The target is a bacterial HEPN domain-containing protein.

Target sequence: MRKKLVEEWIYKAEEDFESALYLVKKRKKPIPDVVCFHSQQCIEKYLKAFLVKNSIEPPEIHDLQRLNRLCGDMDKNFNKISDELDILNAYAINFRYPGEKATIEESRESVLVMRKVREFIRRKVGI

Starting binder sequence: SIQFYEIMLKALNDMGADSPLAQSVRQELQRRLARAEAGDDDDSDDDLDRIFDRLMYLDDQND

Folding the sequences together gives this model.
């Protein structure tokens, strides 16, 4: 039961992962805000998957640092990704408000950071 | 920008890749970072697209 719920969180995270990878490559009418959003969402869901694996009910929040502090209580190696999570948080917030836009560089940074953090968390979940 | 080049270089270094393509990408990123630090931020969009695509290709090969 818990294993199935972990797998469901990872499945949804992988949808965000594939979306970010596909959209970051657009050259005609790029949409960097959406890329940053999916990059942050991918990692949010991976952090929640780790919490579920450790029998912690994931809070309904989007702040990656708050989620990571909960993960760090279970495994202090999560302190190692704090800087990466700051980047993902910062670039996703521009998506939330009209008149604020992520740049193409920020979307590419988000994807690179997301890929690194995804690999870290996948190892911690055992996949 | 400087941060973008730094993030790409860090990603490349984290891969541990040592192929001729990886060395070429590293040298290009180092050159561009040095130019940006010197205030010569004159990168074309096509150049940045190419470098990013090569970095993503290398990352995919580093399973």
């Amino acid at each position: 039961m818990r294993k199935k719920l972990v797998e469901e969180w990872i499945y949804k995270a992988e949808e965000d992962f594939e979306s970010a990878l596909y959209l970051v490559k657009k050259r005609k009418k790029p949409i960097p805000d959406v890329v940053c959003f999916h990059s942050q969402q991918c990692i949010e869901k991976y952090l929640k998957a780790f919490l579920v694996k450790n029998s912690i009910e994931p809070p309904e929040i989007h702040d990656l640092q708050r989620l990571n502090r909960l993960c760090g209580d279970m495994d202090k190696n999560f302190n190692k990704i704090s800087d990466e999570l700051d980047i993902l948080n910062a670039y996703a917030i521009n998506f939330r408000y009209p008149g604020e836009k992520a740049t193409i560089e920020e979307s590419r940074e988000s994807v690179l950071v997301m890929r690194k953090v995804r690999e870290f968390i996948r190892r911690k979940v055992g996949i | 920008s400087i941060q973008f080049y730094e993030i790409m270089l860090k990603a490349l270094n984290d891969m541990g890749a040592d192929s001729p393509l990886a060395q070429s990408v590293r040298q290009e990123l180092q050159r561009r970072l040095a130019r940006a630090e010197a205030g010569d931020d004159d990168d074309s969009d096509d150049d940045l697209d190419r470098i990013f695509d090569r970095l993503m290709y290398l990352d995919d090969q580093n399973d």

Nothing here was measured in an experiment: all structures and effects on binding are computed predictions.

Q: Should Phe4His + Ile7Lys + Leu55Trp be avoided in the binder?

A: As a set, yes: predicted binding drops, and the starting design remains the current lead. The edits make two hydrophobic side chains in helix 1 more polar and add bulk in helix 3. Neither the starting design nor this mutant has a reliable placement on the target, so contacts cannot explain the drop.

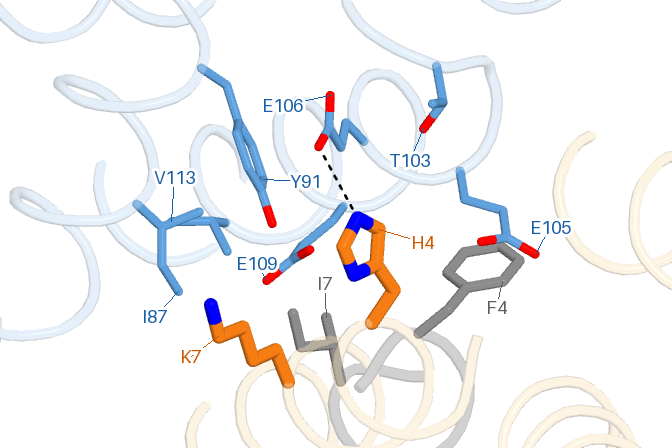
Binder edits Phe4His and Ile7Lys near target Tyr91, Glu105 and Glu109, with old side chains gray, new ones orange and target residues blue. Throughout, dashed lines are the polar contacts of just the one model drawn; the text follows the consensus of the predictions, so the two can differ.

Q: Gain, loss or no change from Phe4Tyr + Asp49Pro + Asp59Arg?

A: A predicted loss, and the mutant is dropped. Binder helix 1 gains a hydroxyl, while helix 3 trades two acids for a proline and a positive charge. Proline often disrupts helices, but the pose is uncertain before and after, and no single edit can be blamed.

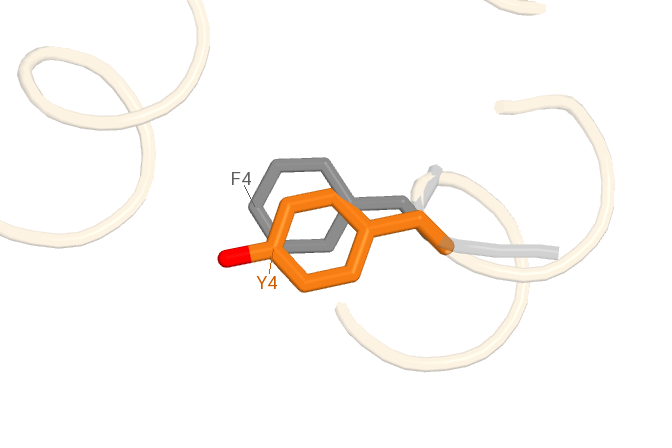
Binder edit Phe4Tyr, with the old binder overlaid on the new pose and no target residue near enough to draw.

Q: Does the Met56Glu mutant enhance binding to the target?

A: No, it reduces predicted binding. A flexible hydrophobic side chain becomes an acid in binder helix 3, which is already rich in aspartate. Neither version docks convincingly, so the cause stays open, and Met56 is kept.

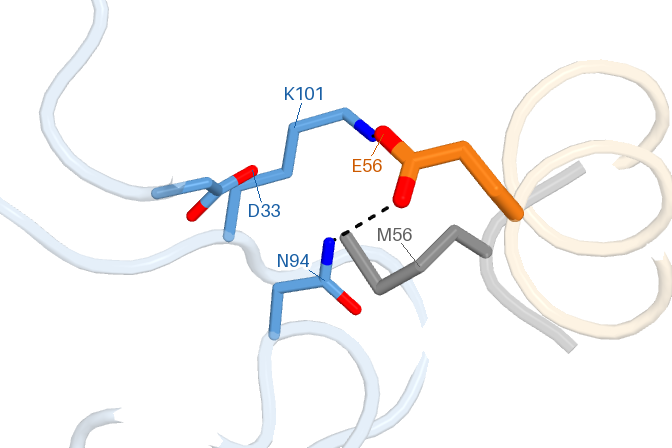
Binder edit Met56Glu with target Asp33, Asn94 and Lys101, the old binder overlaid on the new pose.

Q: Should Ser1Asn + Phe52Trp + Asp60Gln be avoided?

A: Together, yes: modelled binding drops. The binder's first residue becomes an amide, and helix 3 gains a larger ring and loses a negative charge. With no dependable contacts to compare, these effects cannot be separated. The current lead stands.

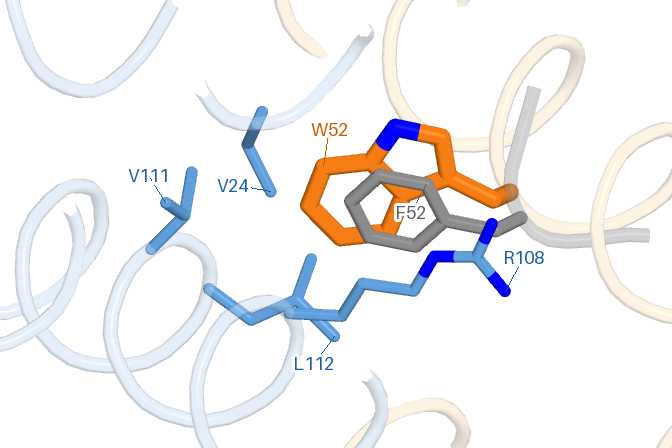
Binder edit Phe52Trp with target Val24, Arg108, Val111 and Leu112.

Q: Gain, loss or no change from Ile7Leu + Asp53His + Leu55Asp?

A: A computed loss, so none is kept. The swap in binder helix 1 is conservative, whereas helix 3 loses one acid and gains another in place of a leucine. That last edit could cost hydrophobic packing, though the unsettled poses make this a guess.

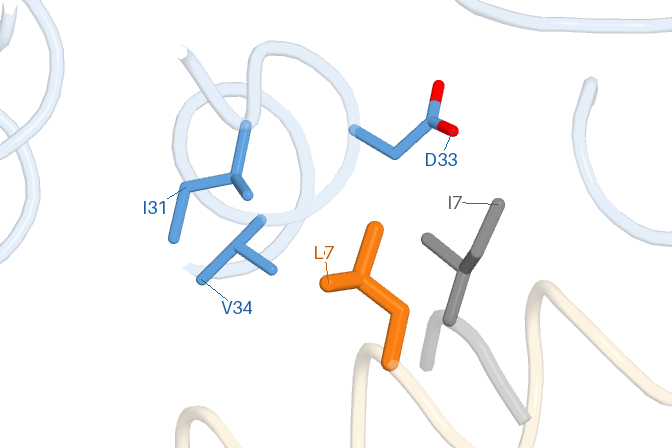
Binder edit Ile7Leu with target Ile31, Asp33 and Val34, the old binder overlaid on the new pose.

Q: Does the Phe52Tyr + Asp53Glu + Met56Phe mutant enhance binding?

A: No, it is expected to bind less well. All three edits enlarge side chains along one stretch of binder helix 3 without altering its charge. The model cannot place either design with confidence, so it is unclear whether bulk is the problem. The mutant is set aside.

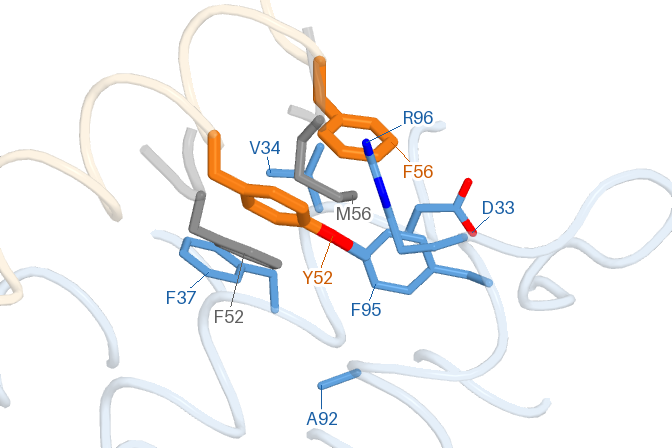
Binder edits Phe52Tyr and Met56Phe with target Phe37, Phe95 and Arg96, the old binder overlaid on the new pose.

Q: Should Gln3Met be avoided?

A: Yes, predicted binding drops. Near the start of binder helix 1, an amide that can make hydrogen bonds gives way to a nonpolar chain of similar length. No trustworthy pose shows whether such bonds are actually lost. Gln3 stays.

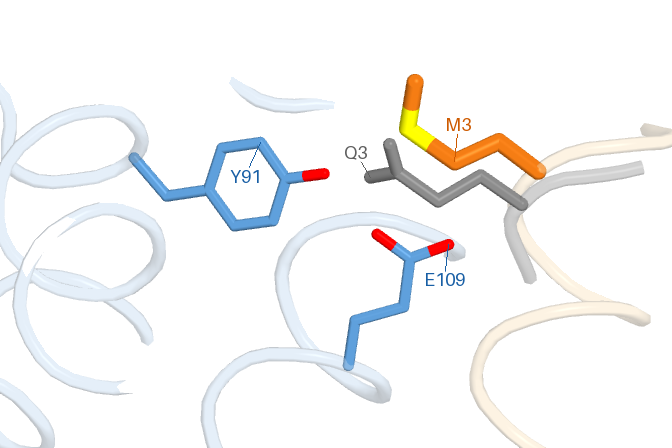
Binder edit Gln3Met with target Tyr91 and Glu109.

Q: Gain, loss or no change from Phe4Tyr + Leu29Ile + Met56Glu?

A: A modelled loss, leaving the current lead in place. There is one edit in each binder helix, and the docking remains uncertain. Met56Glu was already unfavorable alone, so this result says little about the other two.

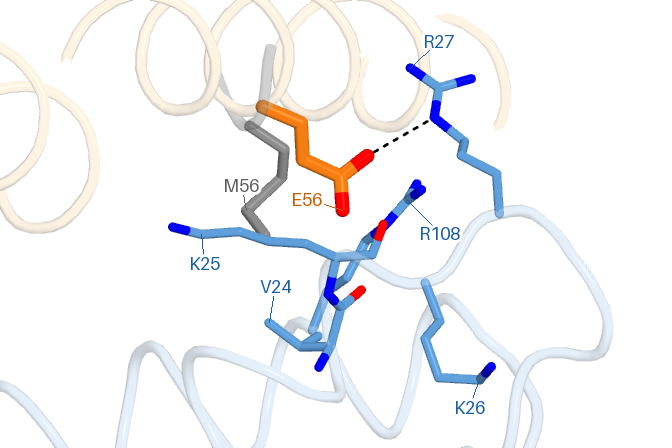
Binder edit Met56Glu with target Lys25, Arg27 and Arg108, the old binder overlaid on the new pose.

Q: Does the Met8Phe mutant enhance binding?

A: No, computed binding weakens, and Met8 is retained. This position in binder helix 1 stays hydrophobic, but a pliable chain becomes a rigid ring. The ring may be harder to accommodate, although neither pose is firm enough to show it.

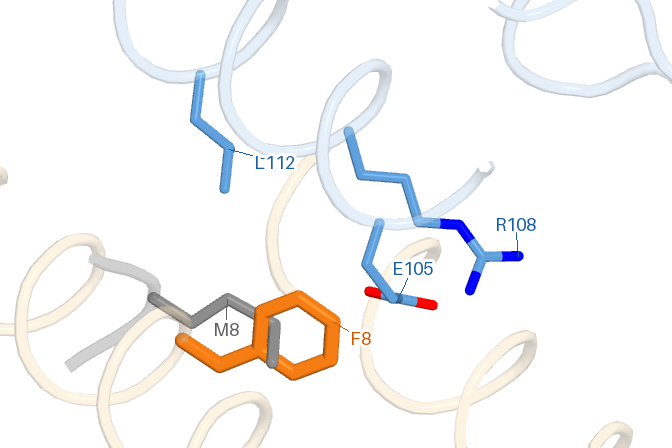
Binder edit Met8Phe with target Glu105, Arg108 and Leu112.

Q: Should Asp60Ile be avoided?

A: Yes, binding is predicted to drop. Late in binder helix 3, an acid becomes a branched hydrophobic residue that cannot form salt bridges. Both complexes are too uncertain to identify a lost partner. Asp60 is kept.

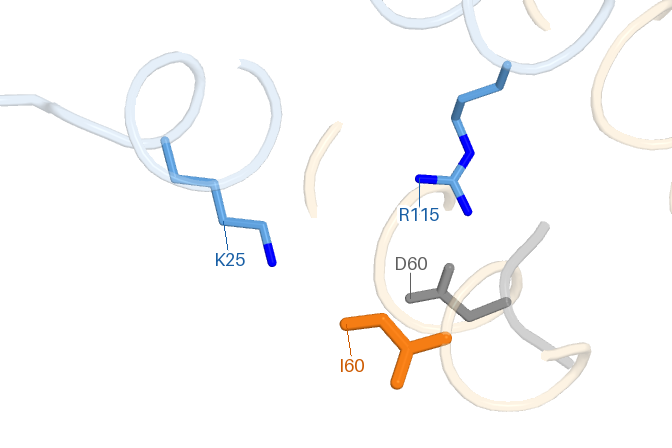
Binder edit Asp60Ile with target Lys25 and Arg115.

Q: Gain, loss or no change from Phe52Leu?

A: An expected loss. Leucine keeps this spot in binder helix 3 hydrophobic but offers less surface than an aromatic ring. That might matter, yet there are no reliable contacts to confirm it. The starting design is still the current lead.

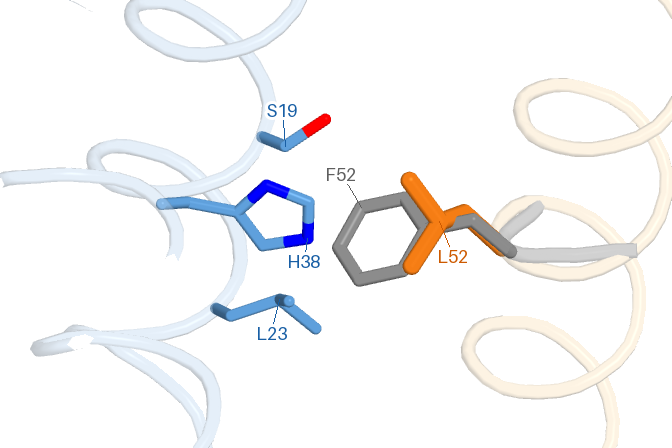
Binder edit Phe52Leu with target Ser19, Leu23 and His38, the old binder overlaid on the new pose.

Q: Does the Asp63Gln mutant enhance binding?

A: Yes, it enhances predicted binding and becomes the current lead. The edit neutralizes the side chain of the binder's last residue, in the loop after helix 3. Where the pose was uncertain, the model now places the binder with confidence, and Gln63 just grazes target Arg115 and Glu119. Removing an acid near Glu119 may ease repulsion, but such light contact does not fully explain the gain.

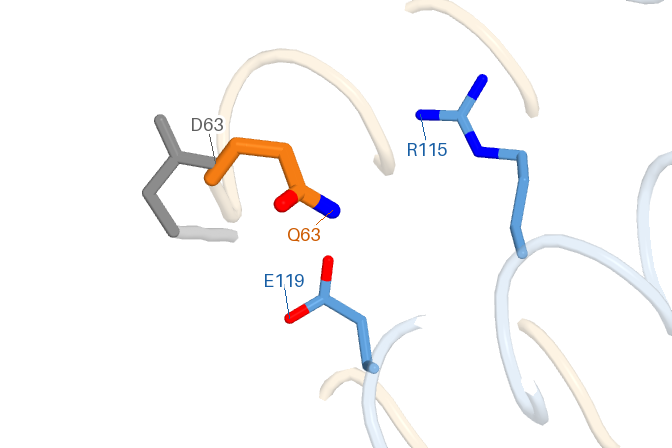
Binder edit Asp63Gln with target Arg115 and Glu119.

Q: Should Met56Gln be avoided?

A: Yes, predicted binding drops sharply. In the current lead, Met56 of binder helix 3 rests against target Arg115, and with glutamine the binder no longer has a dependable pose. Arginine has a hydrocarbon stem beneath its charged tip, which can suit a nonpolar neighbor. Glutamate also fared worse here, as did phenylalanine within a set, so a side chain both flexible and hydrophobic may fit best. Met56 stays.

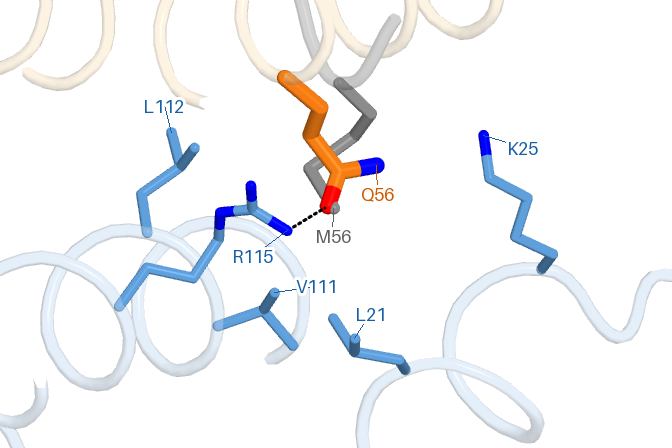
Binder edit Met56Gln with target Leu21, Val111, Leu112 and Arg115.

Q: Gain, loss or no change from Phe4Asn?

A: A large predicted loss, and the edit is discarded. Phe4 in binder helix 1 lies against target Glu105, Arg108 and Glu109, with a backbone hydrogen bond to Glu109. With asparagine, the placement becomes uncertain. Although these target residues are charged, their long side chains offer a surface that a broad ring can cover and a short amide probably cannot.

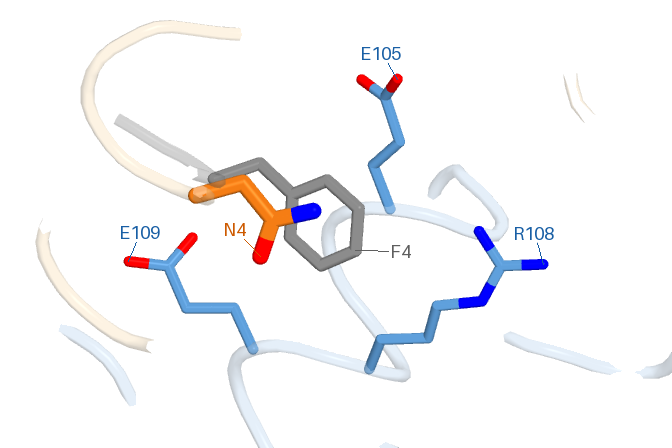
Binder edit Phe4Asn with target Glu105, Arg108 and Glu109.

Q: Does the Ser1Leu + Met8Val + Phe52Asp mutant enhance binding?

A: No, it greatly reduces modelled binding, and the current lead is unchanged. Before the edits, binder Ser1 hydrogen bonds to target Glu105 through side chain and backbone, Met8 touches target Leu112, and Phe52 nestles against target Val24, Arg108 and Leu112. The mutant has no settled pose. It removes a hydroxyl, shortens a hydrophobic chain and puts a charge where a ring met a largely nonpolar patch. Any of these could contribute.

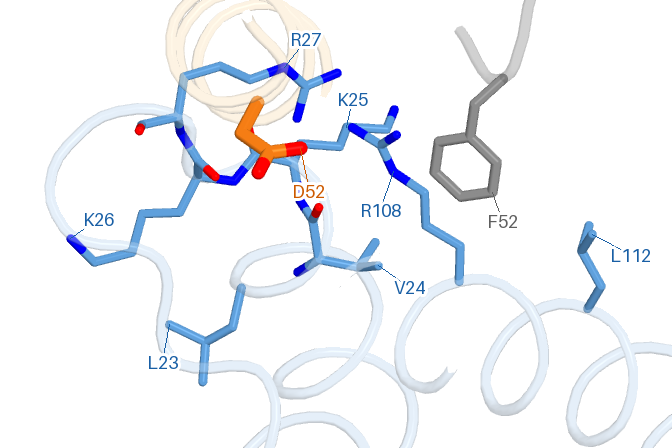
Binder edit Phe52Asp with target Val24, Arg108 and Leu112, the mutant overlaid on the earlier design's pose.

Q: Should Leu55Ala be avoided?

A: Yes, computed binding falls steeply. Leu55 in binder helix 3 presses against target Leu112, alongside binder Met8 and Phe52. Alanine is probably too short to complete that hydrophobic cluster, and confidence in the pose is lost. Earlier sets with tryptophan or aspartate here also did worse, consistent with a need for a medium-sized nonpolar side chain. Leu55 is kept.

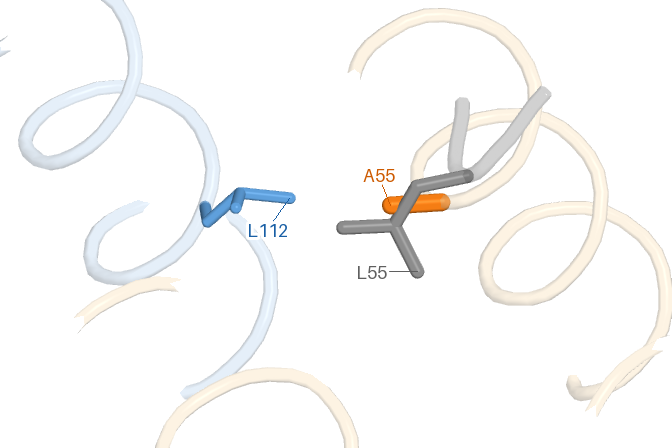
Binder edit Leu55Ala with target Leu112.

Q: Gain, loss or no change from Asp59Leu?

A: A large predicted gain, and this mutant, which retains Gln63, becomes the current lead. Asp59 in binder helix 3 both lay against target Arg115 and formed a salt bridge with it. Leucine gives up the bridge but keeps the packing. A plausible reading is that nonpolar cover for the arginine's stem is worth more here than an exposed charge pair, for which water competes.

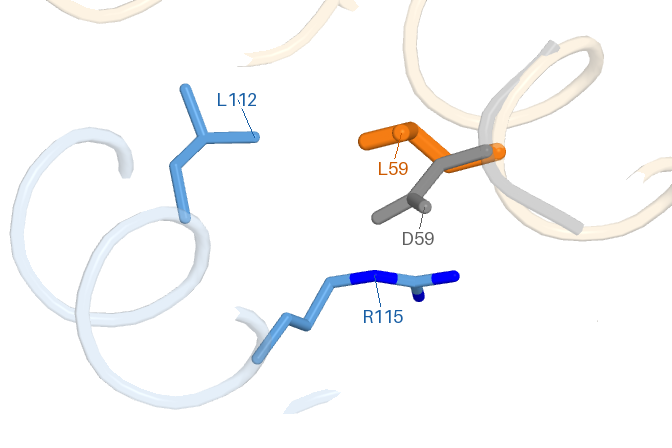
Binder edit Asp59Leu with target Leu112 and Arg115.

Q: Does the Phe4Tyr + Leu29Ile + Leu48Arg mutant enhance binding?

A: Yes, it enhances predicted binding, and all three edits join the current lead. Binder Tyr4 keeps the ring against target Glu105, Arg108 and Glu109, and a hydrogen bond to Arg108 appears as the backbone bond to Glu109 disappears. In binder helix 3, Leu48 only brushed target Glu105 and Arg108, whereas Arg48 forms a salt bridge with Glu105. Position 29, in binder helix 2, has no consistent target contact either way.

The new polar contacts may explain the gain, but no mutant isolates them. Phe4Tyr and Leu29Ile also appeared in unfavorable sets on the starting design, so their value may depend on the surrounding sequence.

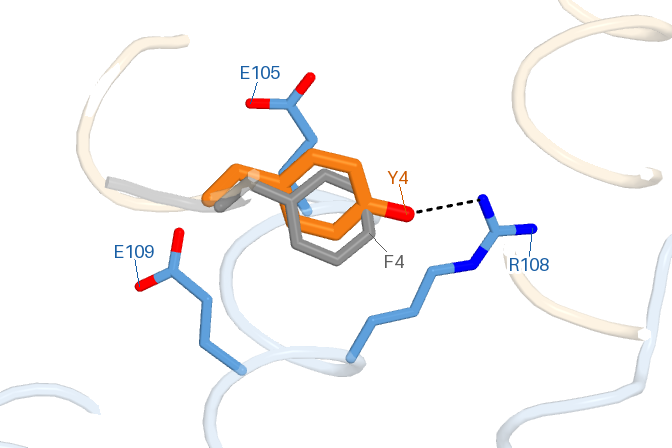
Binder edit Phe4Tyr with target Glu105, Arg108 and Glu109.

That mutant is the best design overall, carrying Phe4Tyr + Leu29Ile + Leu48Arg + Asp59Leu + Asp63Gln. It is predicted to bind far better than the starting design, and its interface is modelled with confidence.

Final binder sequence: SIQYYEIMLKALNDMGADSPLAQSVRQEIQRRLARAEAGDDDDSDDDRDRIFDRLMYLLDQNQ

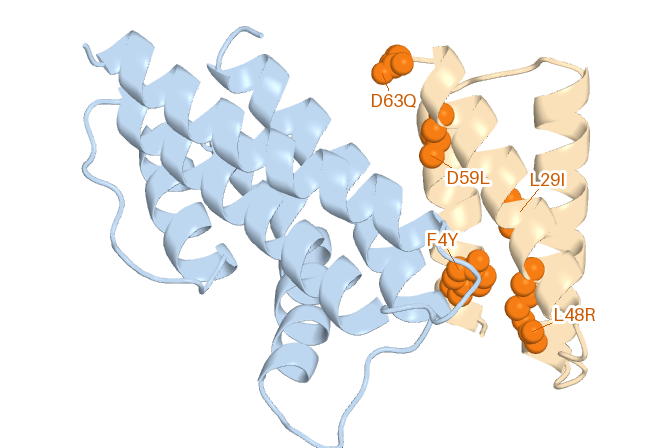
The final complex, with the target pale blue, the binder pale orange and side chains that differ from the start shown as orange spheres.

Q: What does this target want from a binder?

A: The predictions favor a hydrophobic center supplied by binder helices 1 and 3, laid along the target helix that includes Glu105 through Lys116. Binder Ile7, Met8, Phe52 and Leu55 gather around target Leu112, with Phe52 also reaching target Val24 and Arg108. Binder position 4 appears to need a broad aromatic ring over target Glu105, Arg108 and Glu109. Target Arg115 is best met by nonpolar side chains at binder positions 56 and 59, methionine and leucine here, while binder Asp60 supplies the salt bridge.

Around that center, the modelled interface uses matching polar groups. Binder Ser1 and Arg48 engage target Glu105, and binder Gln3 hydrogen bonds to target Tyr91 and Glu109. Binder Asp49 and Asp53 pair with target Arg27, Asp49 also with target Arg108, and binder Asp14 with target Lys116. Binder Lys10 sits close to that same lysine, a possible repulsion that no mutant tests. At binder position 63, neutral glutamine is favored over aspartate, although it makes no steady contact in the final model.

The predictions argue most strongly against a small polar residue at binder position 4, a shortened side chain at 55 and a polar one at 56. With less certainty, they also discourage replacing Gln3, Met8, Phe52 or Asp60. Nor should every target arginine be met with an acid alone: at binder position 59, hydrophobic packing is predicted to serve much better.